# Tuning an antibody against a Pseudomonas racemase family protein

The target is an aspartate/glutamate racemase family protein from Pseudomonas: GVTDAGASTAMFLGHAYSVVTTLDRTVPLIEDRLKLSGLYDRCASVRASGLAVLELEEDPLRAVEAIVRQAELAVSQDKAEVICLGCGGMAGLDEQIRQRTGVPVVDGVTAAVTIAESLVRLGLSTSKVRTYATPRPKTIIGWPGRFGR

The starting antibody Fv (chains numbered sequentially, with H: for heavy, L: for light and no prefix for the target): VH: DVQLQESGPSLVKPSQTLSLTCSVTGDSVSNSLWSWIRKFPGNRLEYMGYVNVRGVTAYNPSLKSRISITRDTSKNQYYLDLNSVTTEDTATYYCANSTFDYWGQGTLVTVSA VL: DIVLTQSPATLSVTPGNSVSLSCRASQSVSLWLHWYQQKSHESPRLLIKAASSRVSGIPSRFSGSGSGTDFTLSINSVETEDFGMYFCQQTLTSISTFGGGTKLEIK

Predicted starting complex, target first:
């Protein structure tokens, strides 16, 4: 997923990374996802903006500032060497964080798309074992969809 | 609500250091990023620099050899020092918070004999 | 360094008419362009954040649009209290920059 792609990419760029996201309620979900995917050991922290949904929607400059401030704290307090964005949809947020922290910033959505494009160029796709290797008396929760053309 | 107020001398001689204080109420200086901005005669605004939540500073390249921004969390203040001023540094100086929702009233500093 | 060019430098308008002020960035600033009003002897007042988000308490006759490099502040039915200087500001970079301003004056 998007979180896995972002964290995986971050680990190429530094020893420890932190995830910064918008809503407090998503923090445990992100942590659980990282643990499940085996990516948590190099996660220094998962931080949220501290703003309510309404505040995020009504004041985009305040929203961005809160996220960037948490990224600054992740670097200074949590010893993150890379910031992974756990939220999409704010163009330029990665540049603002990079400017104020001096560390690489990974956008999870961009990382996921770029990884998918790379797999297509290498002629690779998701595993065909189980879901597509047997006659189809049923559909099981499978693996991610194929990336092929 | 956050309130900011600039204080310092209104007249500074060329080659001296311009030193200003911004007093902050309604928020802690240690919990946010704080900026200095100036407006020249002729209505040109210049962002001078900031001090962030980590105490780290960043400065406009045009000023980086002359500018220093510091803070004192016990007094809830942050400061501007601008060294080796010339008449071209005559401006109204403002302090502002991280989102620019709150500005001080501004203080005119004139550099002349 | 991102340069913001505001036009026109001066705009004369009869109260009741509508105007548009332009801010053009030398490179994309995405949505991180903000608009200010500054009246004589006052501090800048933030009107519009992030291209189009009006600050609480700002009259609805003010609106902003644009993204990337081209931004517009529109004032529908200008009132006498609207006269003064208008500035744009980008905050994509940590050292922010401002436009040169547009003076809105009574015709």
């Amino acid at each position: 997923g998007v979180t896995d792609a972002g964290a995986s990419t971050a680990m190429f760029l530094g020893h420890a990374y932190s995830v910064v996201t918008t809503l407090d309620r998503t923090v445990p979900l992100i942590e659980d996802r990282l643990k499940l995917s085996g990516l948590y050991d190099r996660c220094a922290s998962v931080r949220a903006s501290g703003l309510a949904v309404l505040e995020l929607e009504e004041d985009p400059l305040r929203a961005v500032e809160a996220i960037v401030r948490q990224a600054e704290l992740a670097v200074s307090q949590d010893k993150a060497e890379v910031i992974c964005l756990g939220c999409g949809g704010m163009a330029g947020l990665d540049e603002q964080i990079r400017q104020r922290t001096g560390v690489p910033v990974v956008d999870g959505v961009t990382a996921a798309v770029t990884i998918a494009e790379s797999l297509v160029r290498l002629g690779l796709s998701t595993s065909k074992v189980r879901t597509y290797a047997t006659p189809r008396p049923k559909t099981i929760i499978g693996w991610p969809g194929r990336f092929g053309r | 609500d956050v309130q900011l107020q600039e204080s310092g001398p209104s007249l500074v001689k060329p080659s001296q250091t311009l030193s200003l204080t911004c007093s902050v109420t309604g928020d802690s200086v240690s919990n946010s990023l704080w900026s200095w901005i100036r407006k020249f005669p002729g209505n040109r605004l210049e962002y001078m620099g900031y001090v962030n939540v980590r105490g780290v500073t960043a400065y406009n390249p045009s000023l980086k050899s002359r500018i220093s921004i510091t803070r004192d969390t016990s007094k809830n203040q942050y400061y501007l020092d601008l060294n080796s001023v010339t008449t071209e540094d005559t401006a109204t100086y403002y302090c502002a918070n991280s989102t620019f929702d709150y500005w001080g009233q501004g203080t005119l500093v004139t550099v002349s004999a | 360094d991102i340069v913001l060019t505001q036009s026109p430098a001066t705009l004369s308008v009869t109260p009741g008419n509508s105007v548009s002020l332009s801010c053009r960035a030398s490179q994309s600033v995405s949505l991180w362009l903000h608009w200010y009003q500054q009246k004589s002897h006052e501090s800048p007042r933030l009107l519009i954040k992030a291209a189009s988000s009006r600050v609480s308490g700002i009259p609805s006759r003010f609106s902003g649009s644009g993204s990337g490099t081209d931004f517009t502040l529109s004032i529908n039915s200008v009132e006498t209290e609207d006269f003064g200087m208008y500035f744009c500001q980008q905050t994509l970079t940590s050292i922010s920059t401002f436009g040169g301003g547009t003076k809105l004056e009574i015709k």

Everything said here about structures and binding comes from computed predictions rather than measurements.

## Step 1

L:Trp32 packs against Val64, Gly92 and Gln96 and hydrogen-bonds to the Ala91 backbone. What does L:Trp32→Phe do?

Prediction: Computed binding stays about level, and the start remains the running best. Phenylalanine keeps only Gly92 and Gln96, but new contacts elsewhere, with Glu72, Met90 and Thr101, may compensate.

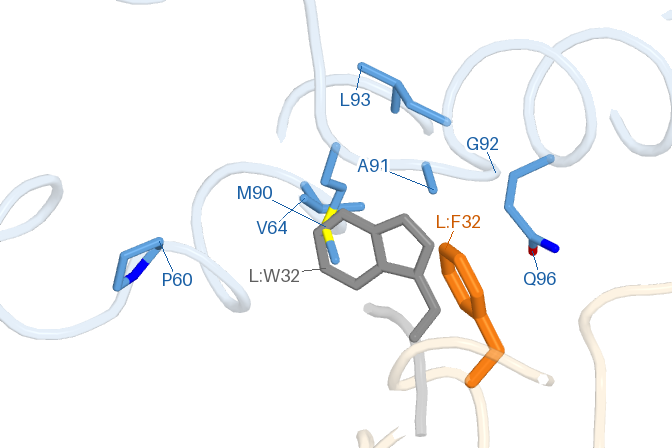
L:Trp32→Phe near Val64, Ala91, Gly92 and Gln96, with the old side chain gray, the new orange and target residues blue. Each close-up shows one of several predicted models, with close polar atoms joined by dashes; only those that persist from model to model count as bonds in the text.

## Step 2

H:Val53 rests against Glu72, H:Ser98 has no steady partner, and L:Trp32 lies against Val64, Gly92 and Gln96. What follows from H:Val53→Leu, H:Ser98→Asp and L:Trp32→Gln?

Prediction: The modelled interaction gets weaker, so the mutations are dropped. The antibody sits differently, with H:Leu53 on Val75, H:Asp98 on Ser76 and Gln77, and L:Gln32 grazing Gln70. Losing the aromatic ring may contribute, though no mutation is isolated.

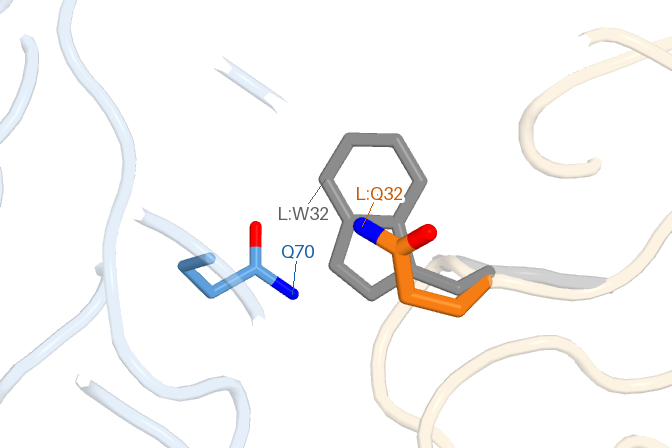
L:Trp32→Gln near Gln70, with the old binder overlaid on the new pose.

## Step 3

H:Asn31 only brushes Arg69. How does H:Asn31→Arg fare?

Prediction: Computed binding hardly moves, and asparagine stays. The arginine's backbone hydrogen-bonds to Arg69, but the two neighbouring positive charges may cancel that gain.

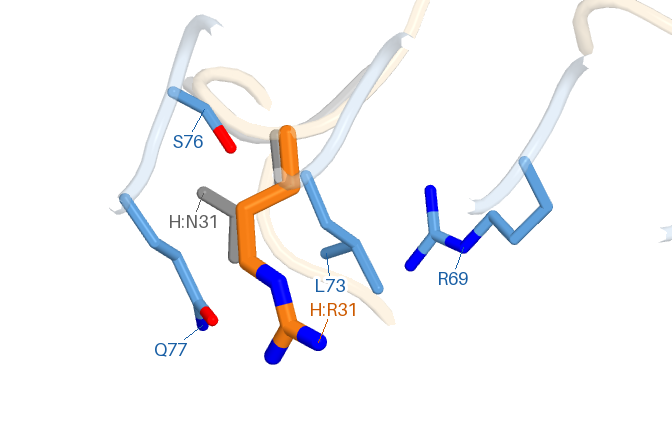
H:Asn31→Arg near Arg69, Leu73 and Ser76, with the old binder overlaid on the new pose.

## Step 4

L:Ala50, in CDR-L2, makes no steady target contact. What happens with L:Ala50→Tyr?

Prediction: This design is predicted to bind more tightly and becomes the running best. Tyrosine packs against Leu61, Val64 and Glu65 and hydrogen-bonds to Glu65, while L:Leu31 and L:Trp32 gain contact with Met90. The ring probably covers a largely nonpolar helical patch beyond alanine's reach.

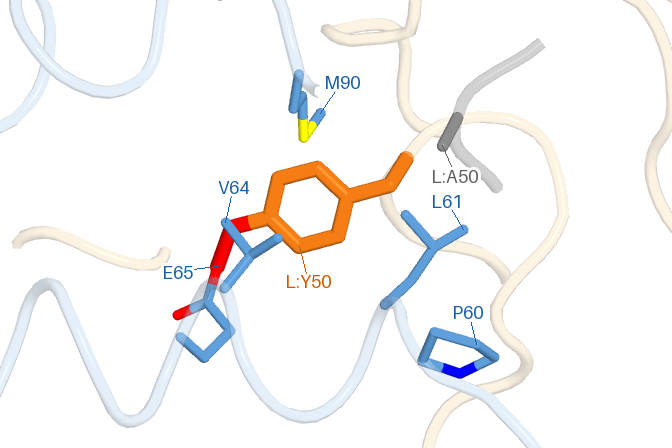
L:Ala50→Tyr among Leu61, Val64, Glu65 and Met90.

## Step 5

H:Val56, in CDR-H2, has no lasting contact with the target. What does H:Val56→Gln do?

Prediction: Computed binding goes up, and the mutation joins the running best. Glutamine merely grazes Gly102, so the contacts do not explain the gain.

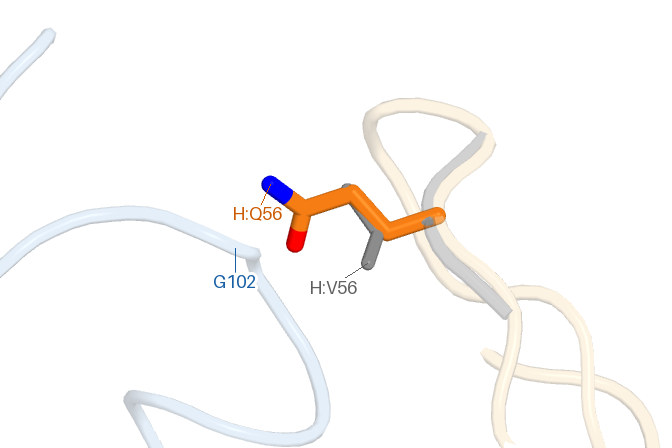
H:Val56→Gln beside Gly102.

## Step 6

H:Tyr50 brushes Gln99, H:Arg54 lies against Val75 and Gly102, and H:Thr99 meets Glu65. What comes of H:Tyr50→Phe, H:Arg54→Met and H:Thr99→Ser?

Prediction: The modelled interaction gets stronger, and all three are carried forward. Those contacts persist, and H:Met54 adds a backbone-to-backbone hydrogen bond with Thr101. H:Gln56 now bonds to the Gly102 backbone and H:Ser98 to Glu72, while H:Asp101 no longer sits near the like-charged Glu65. Better seating of CDR-H2 and less repulsion may both help, but no single mutation can be credited.

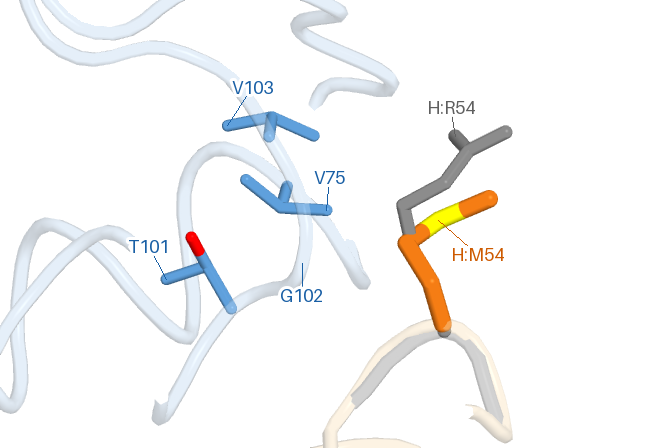
H:Arg54→Met near Val75, Thr101 and Gly102.

## Step 7

L:Thr91, in CDR-L3, hydrogen-bonds to Gln96 through its backbone. How does L:Thr91→Gly fare?

Prediction: The modelled interaction is about the same, and threonine stays. Glycine makes the same bond, which suggests that the side chain matters little.

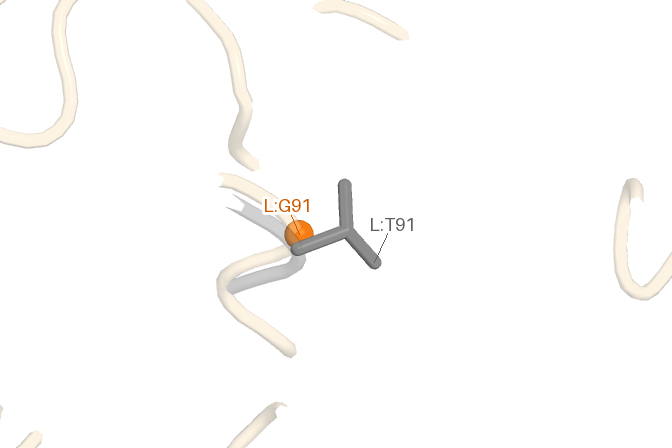
L:Thr91→Gly, with no target residue close enough to draw.

## Step 8

H:Val53 now nestles among Glu72, Val75, Ser76 and Thr101, its backbone bonded to that of Arg100. What happens with H:Val53→Lys?

Prediction: Computed binding goes down sharply, and valine is retained. The antibody cannot be placed reliably on the target. A long, charged side chain probably fits poorly where compact valine sits, even with acidic Glu72 nearby.

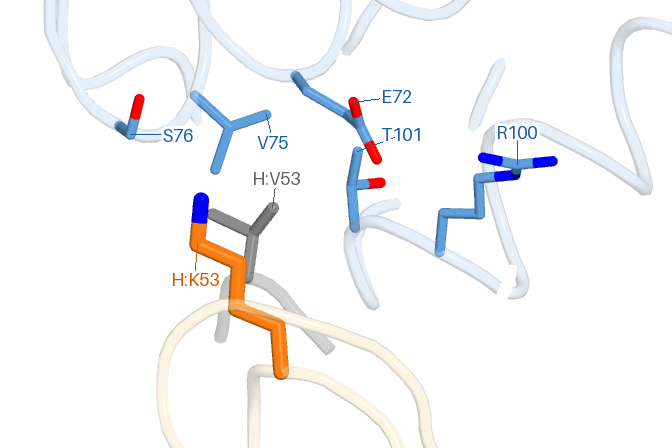
H:Val53→Lys with Glu72, Val75, Ser76 and Thr101.

## Step 9

H:Leu33 touches Arg100 and bonds to Glu72 through its backbone, H:Ser99 meets Glu65, and L:Ser94 meets Gln99. What do H:Leu33→Phe, H:Ser99→Val and L:Ser94→Asn do together?

Prediction: The variant is predicted to bind more weakly and is set aside. H:Phe33 contacts Gln99 and Arg100 but loses the Glu72 bond, H:Val99 keeps Glu65, and L:Asn94 adds a hydrogen bond to Gln99. The lost bond may outweigh the additions, though the cause is not isolated.

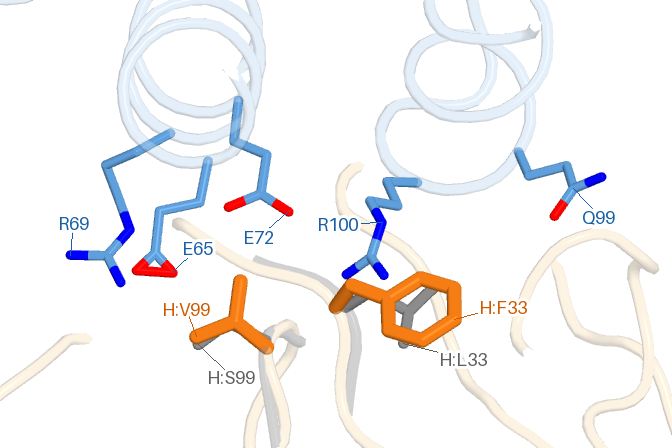
H:Leu33→Phe and H:Ser99→Val near Glu65, Glu72, Gln99 and Arg100.

## Step 10

H:Asn31 now touches Leu73 and bonds to Arg69 and Ser76. L:Tyr50 covers Leu61, Val64 and Met90 and bonds to Glu65, and L:Thr91 bonds to Gln96. What follows from H:Asn31→Arg, L:Tyr50→Met and L:Thr91→Gln?

Prediction: Little changes in computed binding, so the running best stands. H:Arg31 lies against Leu73 and Ser76 without the hydrogen bonds, and L:Gln91 keeps its backbone bond. L:Met50 loses Glu65 but retains Leu61, Val64 and Met90, suggesting that nonpolar coverage matters most there.

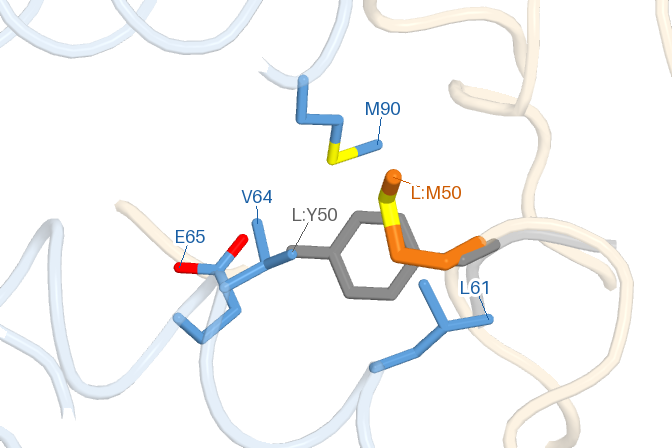
L:Tyr50→Met among Leu61, Val64, Glu65 and Met90.

## Step 11

H:Asn31 contacts Arg69, Leu73 and Ser76, H:Val53 sits between that helix and Thr101, and L:Thr91 bonds to Gln96. How do H:Asn31→Tyr, H:Val53→Asp and L:Thr91→Ala fare?

Prediction: The modelled interaction gets much weaker, and none is kept. H:Tyr31 touches only Ser76 and H:Asp53 only Thr101, while L:Ala91 preserves its bond. The salt bridge from H:Asp27 to Arg69 and the H:Leu33 bond to Glu72 disappear. Aspartate near Glu72 is a plausible cause, consistent with this site disfavoring charge, but the tyrosine may contribute.

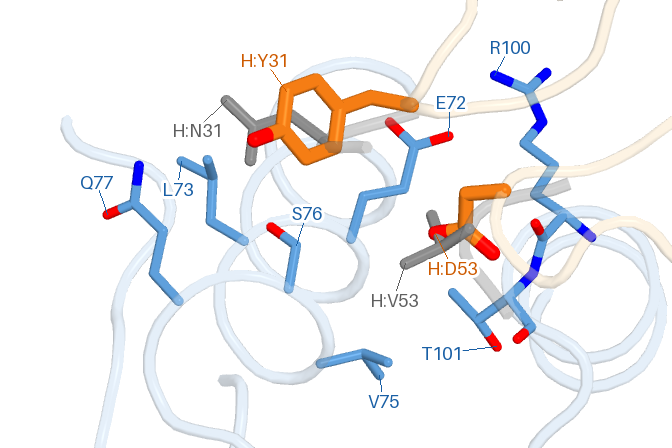
H:Val53→Asp and H:Asn31→Tyr near Glu72, Val75, Ser76 and Thr101.

## Step 12

L:Leu92 skims Gln96 and Gln99. What does L:Leu92→Ile do?

Prediction: Computed binding holds steady, and leucine stays. Isoleucine touches the same residues just as lightly, so its different branching probably has little to act on.

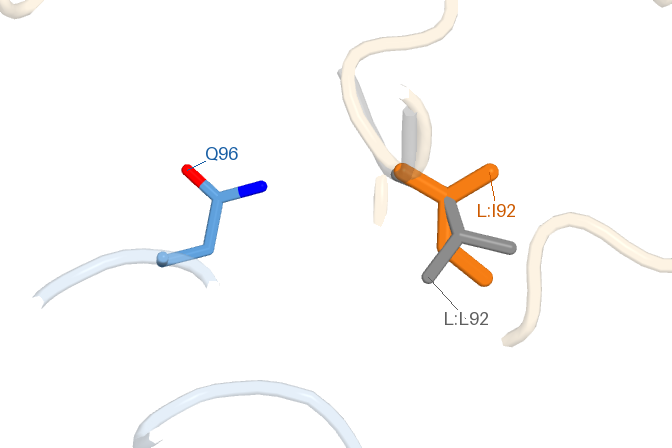
L:Leu92→Ile beside Gln96.

## Step 13

What about L:Leu92→Tyr, which puts a ring at that same position by Gln96 and Gln99?

Prediction: The variant is predicted to bind about as tightly and is not adopted. Tyrosine only grazes Gln96, and L:Leu31 loses Met90. The position appears peripheral.

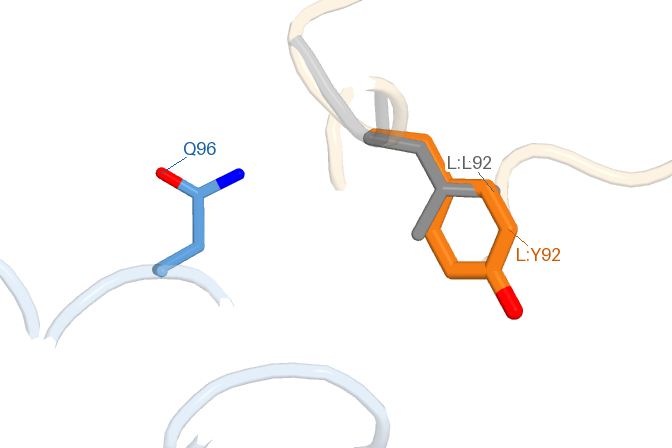
L:Leu92→Tyr beside Gln96.

## Step 14

H:Ser32 and the H:Leu33 backbone bond to Glu72, H:Leu33 touches Arg100, and L:Tyr50 covers the patch around Val64. What comes of H:Ser32→Lys, H:Leu33→Tyr and L:Tyr50→Arg?

Prediction: This design is predicted to bind far more weakly and is discarded. No dependable bound arrangement emerges, so new contacts cannot be read. Crowding near Glu72 and charge on the nonpolar patch are both possible causes.

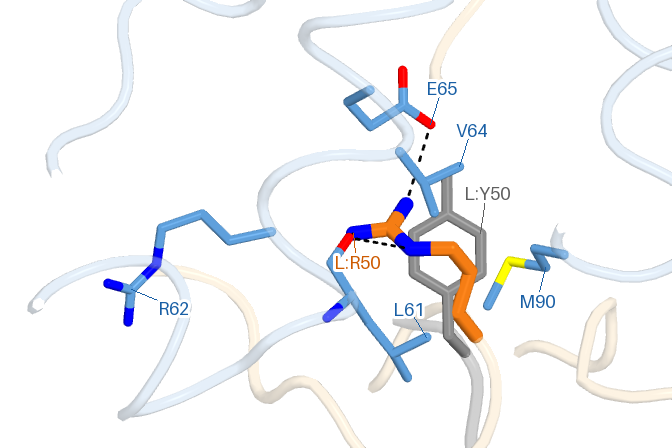
L:Tyr50→Arg with Leu61, Arg62, Val64, Glu65 and Met90.

## Step 15

H:Ser30 brushes Ser76, L:Tyr50 spans Leu61, Val64, Glu65 and Met90, and L:Thr91 bonds to Gln96. What happens with H:Ser30→Arg, L:Tyr50→Gly and L:Thr91→Lys?

Prediction: Computed binding goes down, leaving the running best in place. H:Arg30 still only brushes Ser76, L:Lys91 adds a bond to Gln99, and L:Gly50 scarcely reaches Leu61. H:Met54 also loses Thr101 and Gly102. Uncovering the nonpolar patch likely contributes, in keeping with step 4.

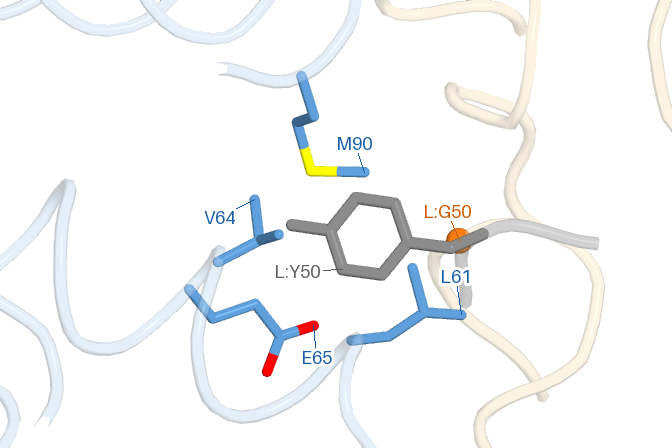
L:Tyr50→Gly with Leu61, Val64, Glu65 and Met90.

## Step 16

Framework residue L:Lys49 forms a salt bridge with Glu65, L:Arg54 skims Asp59, and L:Thr91 bonds to Gln96. What do L:Lys49→Ser, L:Arg54→Val and L:Thr91→Ala do?

Prediction: The modelled interaction is essentially unchanged, and none is carried forward. L:Ser49 loses Glu65, the other two keep their contacts, and H:Ser98 gains a backbone bond to Arg100. The salt bridge seems dispensable in this combination.

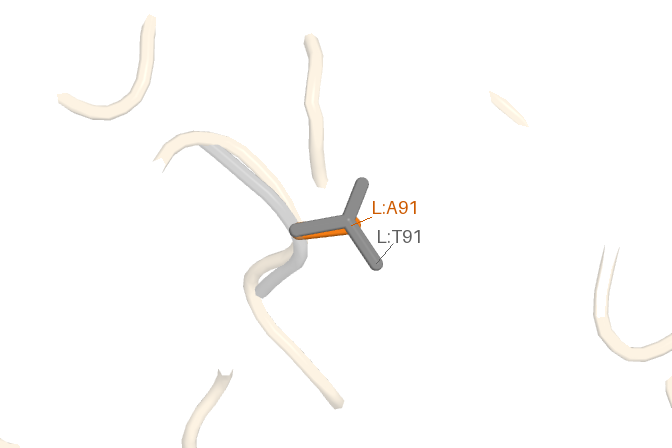
L:Thr91→Ala, with no target residue near enough to show.

## Step 17

L:Leu31, in CDR-L1, rests against Met90. How does L:Leu31→Tyr fare?

Prediction: Computed binding is much the same, so leucine remains. Tyrosine reaches Leu61 and bonds to the Ala91 backbone, but L:Trp32 and L:Tyr50 lose Met90, and L:Ser53 loses Leu61. The gains and losses probably balance.

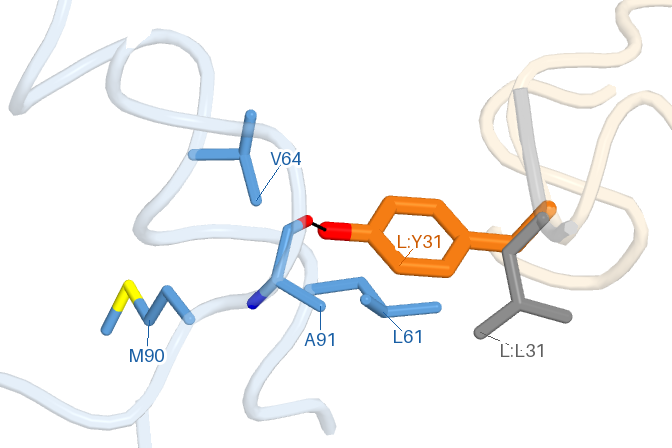
L:Leu31→Tyr near Leu61, Met90 and Ala91.

## What this target wants from a binder

The overall best design comes from step 6: VH: DVQLQESGPSLVKPSQTLSLTCSVTGDSVSNSLWSWIRKFPGNRLEYMGFVNVMGQTAYNPSLKSRISITRDTSKNQYYLDLNSVTTEDTATYYCANSSFDYWGQGTLVTVSA VL: DIVLTQSPATLSVTPGNSVSLSCRASQSVSLWLHWYQQKSHESPRLLIKYASSRVSGIPSRFSGSGSGTDFTLSINSVETEDFGMYFCQQTLTSISTFGGGTKLEIK

It carries L:Ala50→Tyr, H:Val56→Gln, H:Tyr50→Phe, H:Arg54→Met and H:Thr99→Ser. It is predicted to bind far more tightly than the start, through a confidently modelled interface.

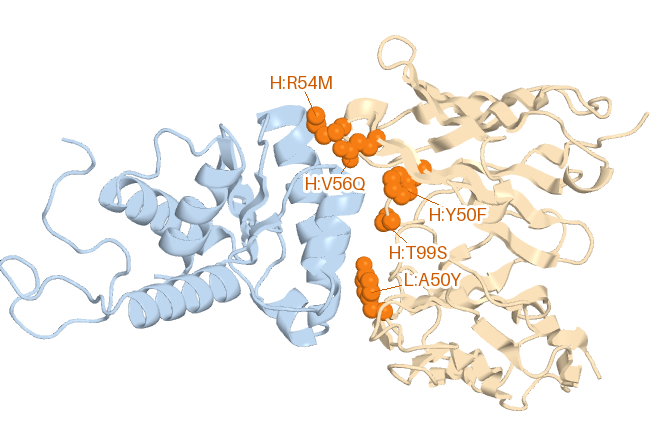
The final complex, with the target pale blue, the binder pale orange and side chains that differ from the start as orange spheres.

On the light chain, the predictions favor a large, uncharged side chain at L:50, tyrosine or possibly methionine, covering Leu61, Val64 and Met90. They also favor an aromatic ring at L:32 against Gly92 and Gln96. L:91, which bonds through its backbone, and the peripheral L:92 tolerate varied side chains.

On the heavy chain, they favor compact, nonpolar valine at H:53, with H:Met54 and H:Gln56 bonding to the target backbone at Thr101 and Gly102. They also support keeping H:Ser32, H:Leu33 and H:Ser98, which all bond to Glu72, although these were changed only in combinations.

The clearest thing to avoid is charge at H:53. Combined mutations also argue, less directly, against glycine or arginine at L:50, glutamine at L:32 and aromatic bulk at H:33.